# A minibinder against cytokinin riboside 5'-monophosphate phosphoribohydrolase

The target is cytokinin riboside 5'-monophosphate phosphoribohydrolase from Alphaproteobacteria.

Target sequence: MPKLKSICVYCGSSNEVKPAYIELARALGRSLAQQDLKLVYGGGGVGLMGACARAVHEAGGEVLGIMPKFLLQKERIFEDVEHRIVDDMHTRKQMMFDESDAFIVLPGGIGTLEEAVEMLSWARLGLHAKPMAFLDEDGFWSPFFELMDHIIDGKFTPEEFRACLVHEKTPEGALSALRDRVIVMDS

Starting minibinder, 87 residues: GETLLDKLLKKLAKKVAKIKKRRGGDEKPTKNVIRFARLQLRVSFFKMKREGKGEDEDFREMYKEFKGMDFDEFEKKMRKYMKEAEQ

Co-folded model of the target and the binder:
Amino acid sequence: MPKLKSICVYCGSSNEVKPAYIELARALGRSLAQQDLKLVYGGGGVGLMGACARAVHEAGGEVLGIMPKFLLQKERIFEDVEHRIVDDMHTRKQMMFDESDAFIVLPGGIGTLEEAVEMLSWARLGLHAKPMAFLDEDGFWSPFFELMDHIIDGKFTPEEFRACLVHEKTPEGALSALRDRVIVMDS
Amino acid sequence: GETLLDKLLKKLAKKVAKIKKRRGGDEKPTKNVIRFARLQLRVSFFKMKREGKGEDEDFREMYKEFKGMDFDEFEKKMRKYMKEAEQ
Repeated sequence: MPKLKSICVYCGSSNEVKPAYIELARALGRSLAQQDLKLVYGGGGVGLMGACARAVHEAGGEVLGIMPKFLLQKERIFEDVEHRIVDDMHTRKQMMFDESDAFIVLPGGIGTLEEAVEMLSWARLGLHAKPMAFLDEDGFWSPFFELMDHIIDGKFTPEEFRACLVHEKTPEGALSALRDRVIVMDS
Repeated sequence: GETLLDKLLKKLAKKVAKIKKRRGGDEKPTKNVIRFARLQLRVSFFKMKREGKGEDEDFREMYKEFKGMDFDEFEKKMRKYMKEAEQ
């Protein structure tokens, strides 16, 4: 039976967010380790990004951080896990995609949104069909899903695209939704 | 007769039928899984074409049949094969 082996997580890097967001990232990290899923992420050591990676590592799970050279001087990395240093953002995005079977989007800012929308755009164009789920406890992403409903209702995106718009409230729910979407990936 | 596409859809339908059972038969999540299966199949065909399968006669016939099938037709076949898999 085909199964997920690695999950890419897109998320915010700010420490000044509500503690509940940080705890959600930790809970996700523990779930990834418990389910023997490798974390692929942007390499940052702070905020949700750092919290998730640290939780995976401390629970004995595997982590791969992918960090562009120009951000090494601007961001702290989580030094205790494997990192790959790449030349630019394009290479970083491509490697994070290539190393991952599916994606989870935690709360985050404009960079997180850009990453999520890019994956949705690639899926819309038929360039990939790797599963992706947005994960929050408190409806952080609800305004985004309302916007996507608005766009689909306006006929700018086909109704069928709703299959790519996955919104879950728990790590276990998100991972289950991703597993349900591993249908054709072996052939 | 049964086409190569039909054989593939029967295989996919077995997987989706298992997902439907695990979720208690819920209709809305099942339809979204069927939609996602169609997306994944489309991407798989695109990949095969890029990898040089475009000249294969079996691939071309299967791809032509797939492209000629809208979602309603795809869903109908998938649900038919899901019911057969449950028997």

All structures and outcomes here are computed predictions, and none rests on a measured affinity.

## The middle of helix 2

The first step makes the change S44E in the starting design, which serves as the reference until another design outranks it. Binder S44, on helix 2, only grazes target V184. Predicted affinity stays about the same, and serine is retained. The longer glutamate rests against V184, but this added contact apparently counts for little.

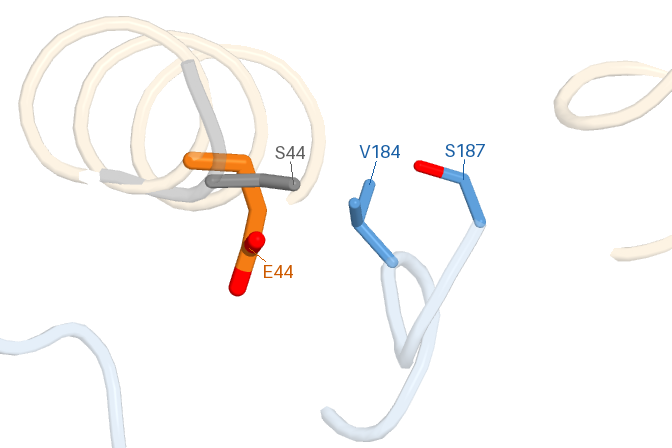
S44E beside target V184 and S187, with the old side chain in gray, the new one in orange and target residues in blue. Each close-up shows one of several predicted models, with close polar atoms joined by dashes; a bond that most other predictions lack is treated as absent in the text.

Q40N shortens an amide side chain one turn away. Binder Q40 lies against target A129 and V184 and hydrogen-bonds to the backbone of A129, R181, I183 and V184. The change is predicted to weaken binding and is dropped. Asparagine touches target A129 and M185 but makes none of those hydrogen bonds, and binder K15 also loses its bond to the backbone of target I183. An amide with one methylene fewer probably cannot reach the same partners, and a new salt bridge from binder R42 to target E160 does not appear to compensate.

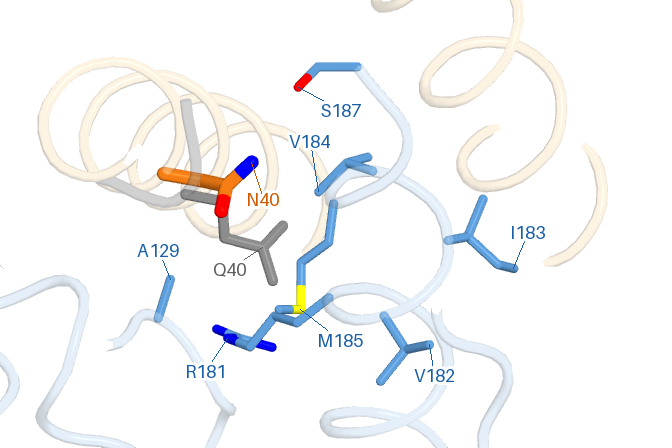
Q40N with target A129, R181, I183, V184 and M185 among the surrounding residues.

F36P replaces a binder ring that sits among target A129, P131, A163 and R181. Computed binding goes down sharply, so phenylalanine stays. The variant cannot be placed reliably on the target, leaving no new contacts to interpret. Proline both removes a broad nonpolar surface and tends to disrupt a helix, and this step cannot separate the two effects.

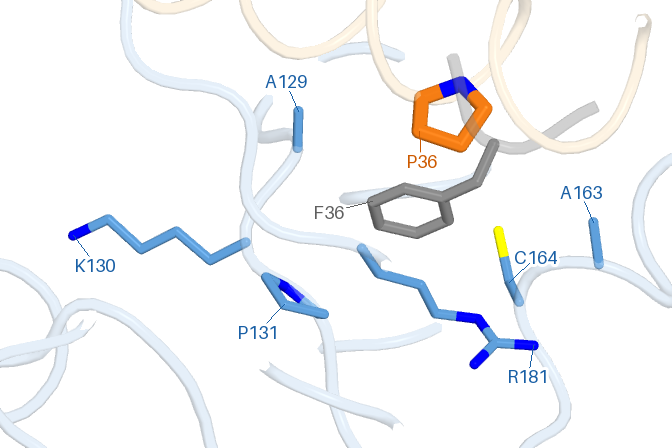
F36P amid target A129, K130, P131, A163, C164 and R181.

L39F enlarges a helix 2 residue whose only target partner is A129. Predicted affinity increases, and the design with F39 becomes the reference. The ring keeps A129 and also reaches target A123 and C164, suggesting that it covers a nonpolar patch that leucine leaves partly open. Elsewhere, binder R50 gains a hydrogen bond to the backbone of target G126, while binder L12 and R35 give up some contacts.

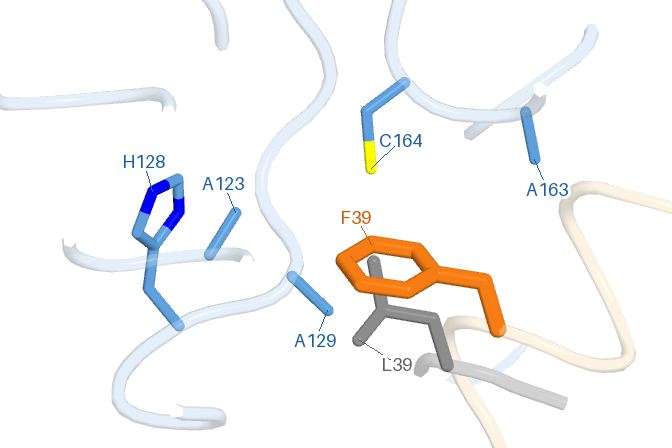
L39F with target A123, H128, A129, A163 and C164.

The next step, F36A, trims to a methyl group the binder side chain that now meets target P131, A163 and R181. The variant comes out far behind in the prediction and is discarded. Again, no dependable bound arrangement emerges. Because alanine suits a helix well, the missing ring is the likelier cause, and it could account for the proline result too.

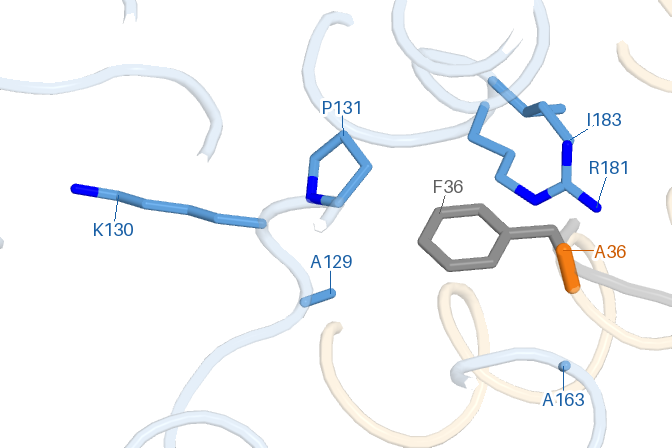
F36A among target A129, K130, P131, A163, R181 and I183.

F36M offers the same target residues, P131, A163 and R181, a large but flexible nonpolar side chain. This design is predicted to bind much worse, and F36 remains. Methionine touches target A163, R181 and I183 but misses P131. Taken together, the replacements suggest that the site needs the flat, rigid shape of phenylalanine as well as its hydrophobicity. Aromatic rings often stack favorably against proline.

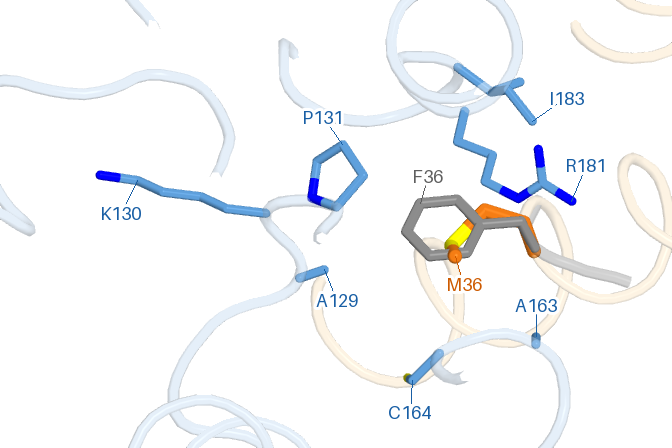
F36M near target residues including P131, A163, R181 and I183.

## Around target R181, and away from the contact surface

N32D puts a negative charge early in helix 2, where binder N32 makes only glancing contact with target R181. The change is predicted to strengthen binding, and D32 joins F39 in the reference. Aspartate touches R181 just as lightly, so the contacts do not explain the gain. Attraction to the positive arginine is plausible, since opposite charges can interact without close packing.

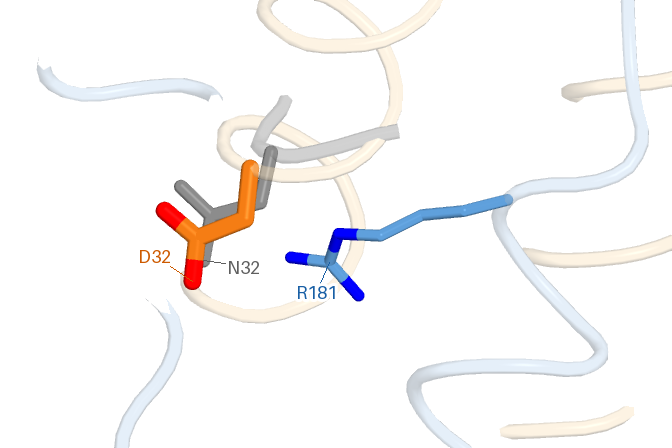
N32D next to target R181.

V33Y places a large aromatic group at the neighboring binder position, where valine rests on target D180 and I183. Predicted affinity decreases, and the change is set aside. Tyrosine contacts target D180 and R181 and hydrogen-bonds to R181. Helix 1 also picks up contacts, but binder R50 loses its bond to the backbone of target G126. The bulky ring may shift how the binder sits, at a cost that the new contacts do not repay.

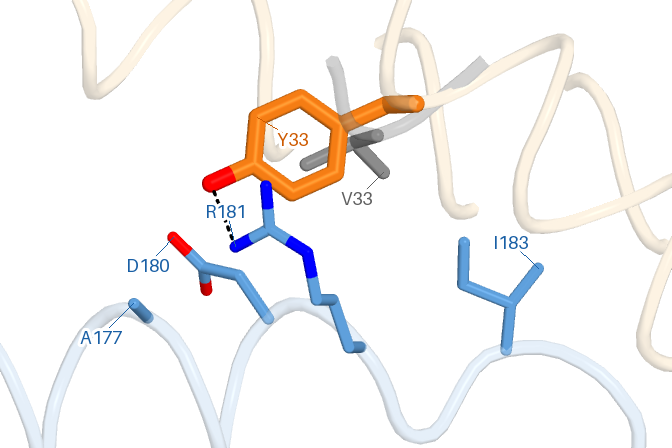
V33Y with target A177, D180, R181 and I183.

R79K exchanges one basic residue for another on binder helix 4, where arginine has no consistent target partner. Computed binding is essentially unchanged, and the reference keeps R79. Lysine finds no partner either, as is reasonable this far from the interface. A hydrogen bond appears between binder R23 and target S176, without evident benefit.

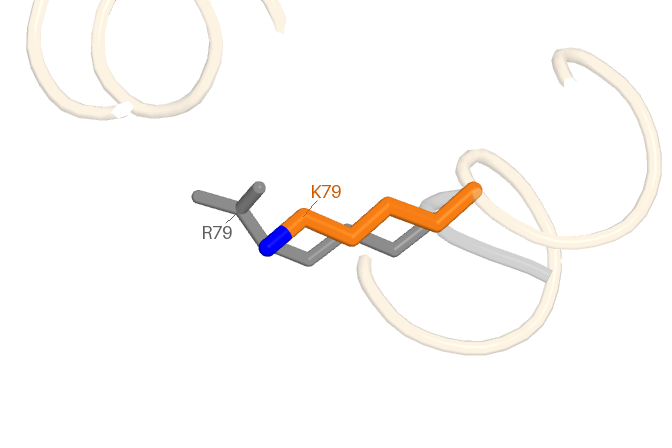
R79K on the binder, with no target residue near enough to be shown.

## Helix 1 and the end of the target chain

L12K introduces a positive charge on helix 1, where binder L12 leans on target V184. The design comes out ahead in the prediction, so the reference now carries K12, D32 and F39. Lysine hydrogen-bonds to the backbone of V184, and helix 2 resettles: binder V33 gains target V184, binder F36 trades target A163 for M185, and binder F39 picks up A163. Binder Q40 loses its bonds to the backbone of target A129 and R181. A long side chain ending in an amine probably suits this spot, which offers a backbone acceptor and the nearby acidic target residue D186.

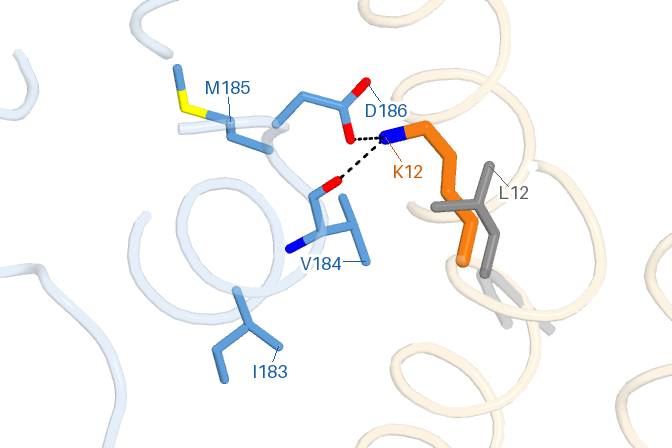
L12K alongside target I183, V184, M185 and D186.

Farther along helix 1, K20H alters a binder lysine that makes no lasting contact with the target. Predicted affinity decreases steeply, and K20 is kept. Histidine forms a hydrogen bond to target D180, but binder I19 comes off that residue, and binder K12 and V33 lose their respective hydrogen bond and packing with target V184. The new bond may draw the helix into a poorer position, and the loss of positive charge near D180 could also contribute.

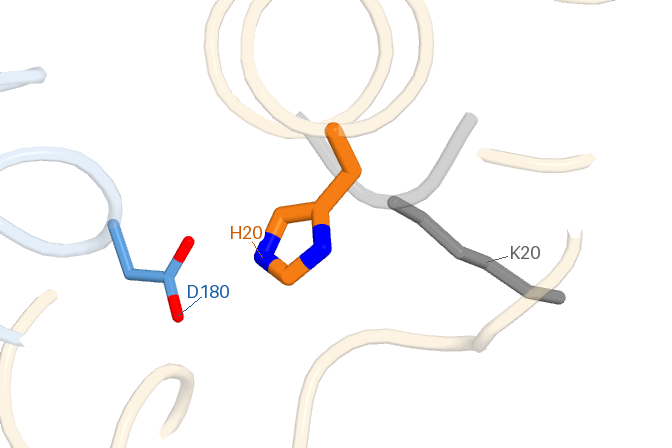
K20H near target D180, with the old binder superimposed on the new pose.

K12E reverses the charge of the binder residue that hydrogen-bonds to the backbone of target V184. The change is predicted to weaken binding greatly and is not adopted. Glutamate merely brushes target I183, V184 and D186, and the helix 2 contacts that arrived with lysine disappear. A carboxylate cannot donate a hydrogen bond to a backbone carbonyl, and repulsion from D186 likely adds to the penalty.

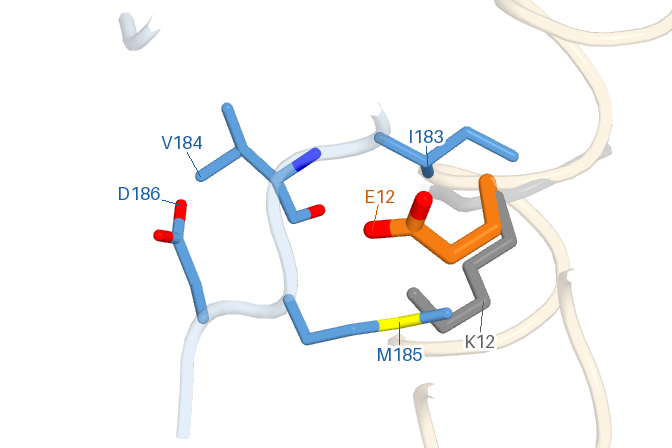
K12E beside target I183, V184, M185 and D186.

## The target loop and the edges of the interface

V43L adds a carbon to a helix 2 side chain that nestles against target loop residues G126, H128 and A129. Computed binding goes down, so valine stays. Leucine retains only A129, and binder F39 and Q40 both lose their contact with that residue. The loop seems to fit closely around valine, so a longer side chain may hold the neighboring helical turn away.

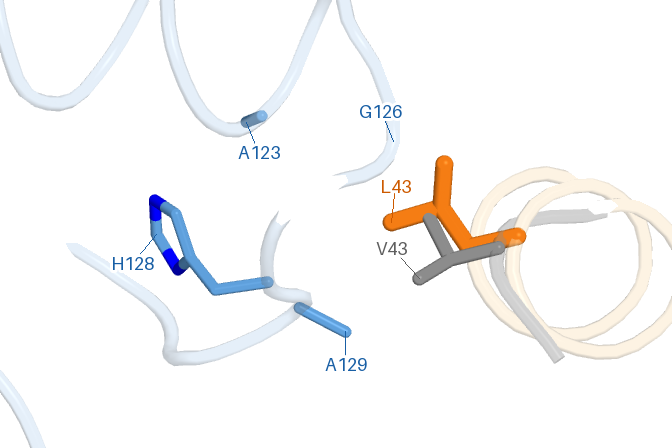
V43L with target A123, G126, H128 and A129.

V33L makes the same exchange where binder V33 now touches target D180 and V184. The two designs come out about level in the prediction, and V33 is retained. Leucine keeps D180 and swaps V184 for target R181. Binder R23 gains a hydrogen bond to target S176, while binder F36 loses target P131. These shifts may roughly cancel, and the position appears to accommodate leucine more readily than it does tyrosine in the earlier reference.

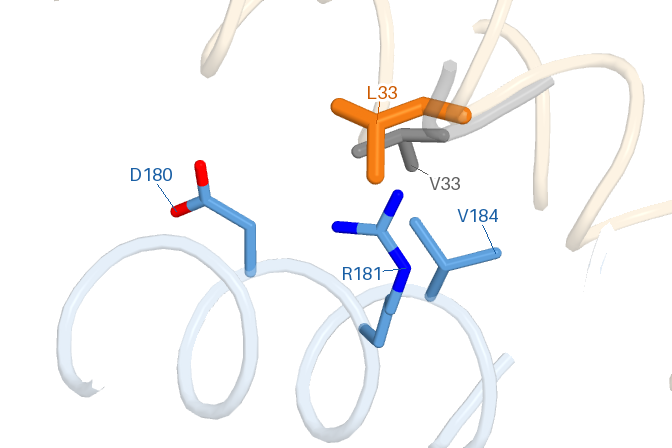
V33L near target D180, R181 and V184.

F46K replaces a ring with a charged chain later in helix 2, where binder F46 skims target L125 and G126. Predicted affinity hardly moves, and the reference stands. Lysine has only a faint contact with G126. This phenylalanine probably buries too little surface against the target to be missed.

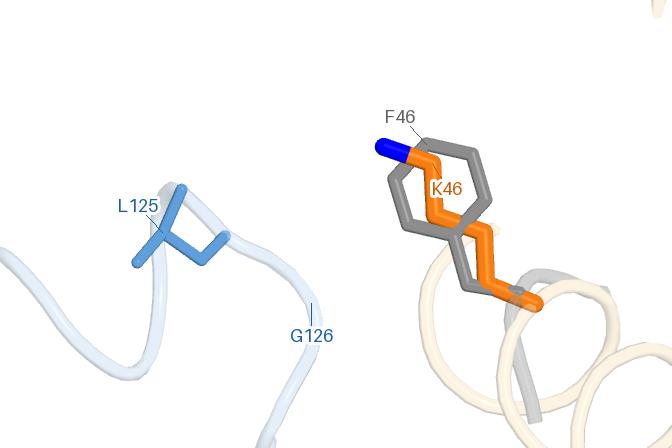
F46K beside target L125 and G126.

E57P puts proline into binder helix 3, in place of a glutamate with no regular target contact. The variant is predicted to bind about as well and is not carried forward. Proline likewise has no target partner, so any local distortion presumably leaves the binding face undisturbed.

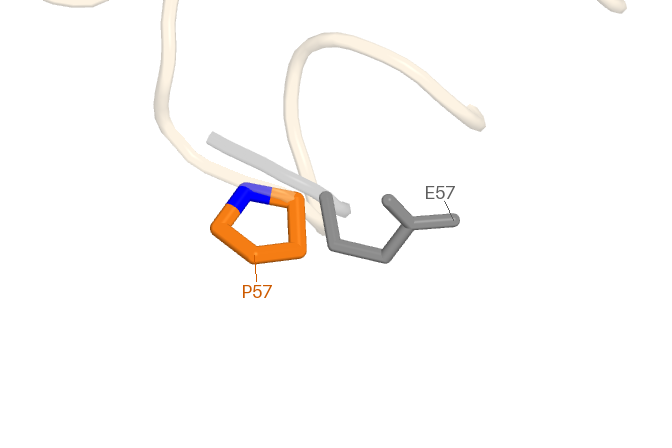
E57P on the binder, with no target residue within drawing range.

Back on helix 1, K12D substitutes a short acidic side chain for the lysine bonded to the backbone of target V184. This design is predicted to bind worse, and K12 stays. Aspartate only grazes V184 and makes no hydrogen bond to it. As with glutamate, the likely reasons are a missing donor and a negative charge near target D186. The penalty is smaller here, perhaps because the helix 2 contacts survive.

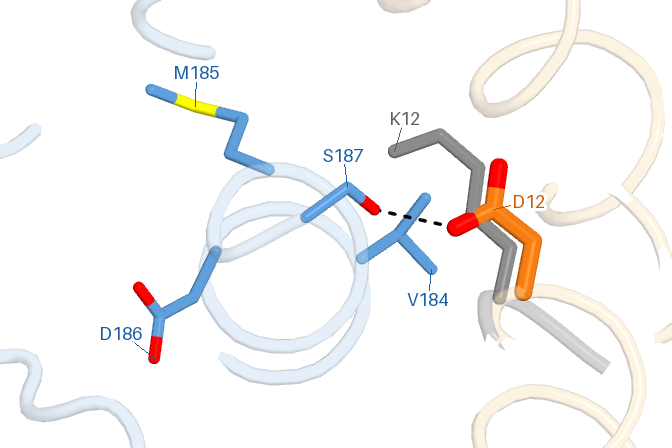
K12D with target V184, M185, D186 and S187.

E51A removes a charge late in helix 2, where binder E51 has no stable contact with the target. Computed binding holds roughly steady, and glutamate is kept. Alanine does not engage the target either, which suggests that this side chain plays little part in recognition.

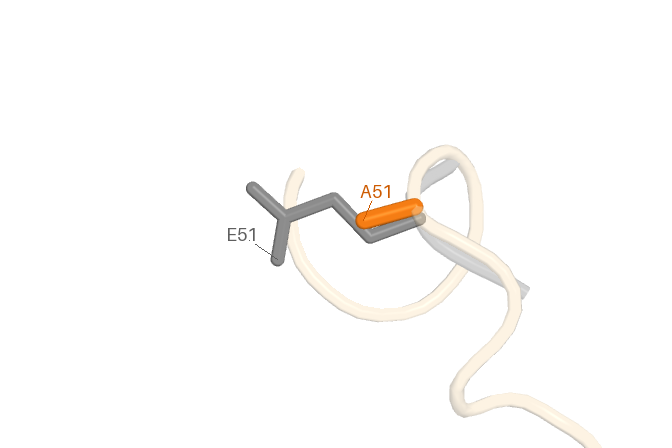
E51A on the binder, with no target residue close enough to appear.

## The interface as a whole

The best design overall combines L39F, N32D and L12K. It is predicted to bind far better than the starting design, and its interface is modelled with confidence.

Final sequence: GETLLDKLLKKKAKKVAKIKKRRGGDEKPTKDVIRFARFQLRVSFFKMKREGKGEDEDFREMYKEFKGMDFDEFEKKMRKYMKEAEQ

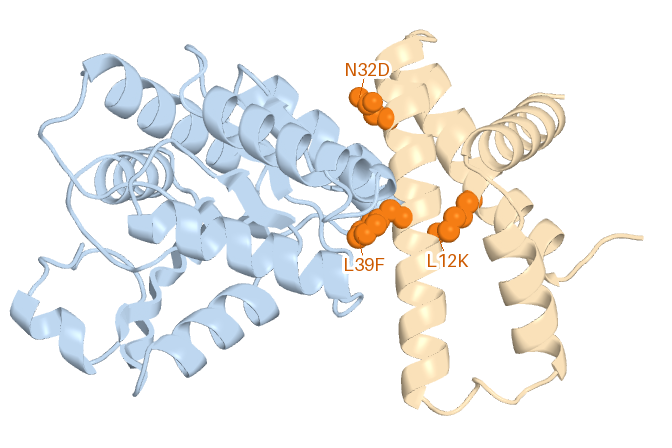
The whole final complex, with the target in pale blue, the binder in pale orange and the side chains that differ from the start as orange spheres.

The predictions favor a nonpolar ridge along binder helix 2, made of two aromatic rings and a compact branched side chain. F36 lies against target P131, R181, V184 and M185, F39 covers target A123, A129, A163 and C164, and V43 fits the target loop at G126, H128 and A129. At binder position 40, glutamine is preferred to asparagine in the starting design, although in the final model it rests on target A129 and M185 without its original hydrogen bonds.

Around this ridge, the favored design presents mostly long, basic side chains. Binder K12 and R50 hydrogen-bond to the target backbone at V184 and G126, respectively. Binder R22 and R23 form salt bridges with target D180, and binder R42 forms one with target E160, though no step tests these arginines. The predictions also favor aspartate at binder position 32, near target R181, a modest aliphatic residue at 33, and lysine over histidine at 20. The changes tried at binder positions 44, 46, 51, 57 and 79 make little difference.

For predicted binding, the things to avoid in the binder are loss of the ring at 36, an acid at 12, histidine at 20, a shorter amide at 40, and the extra bulk of tyrosine at 33 or leucine at 43.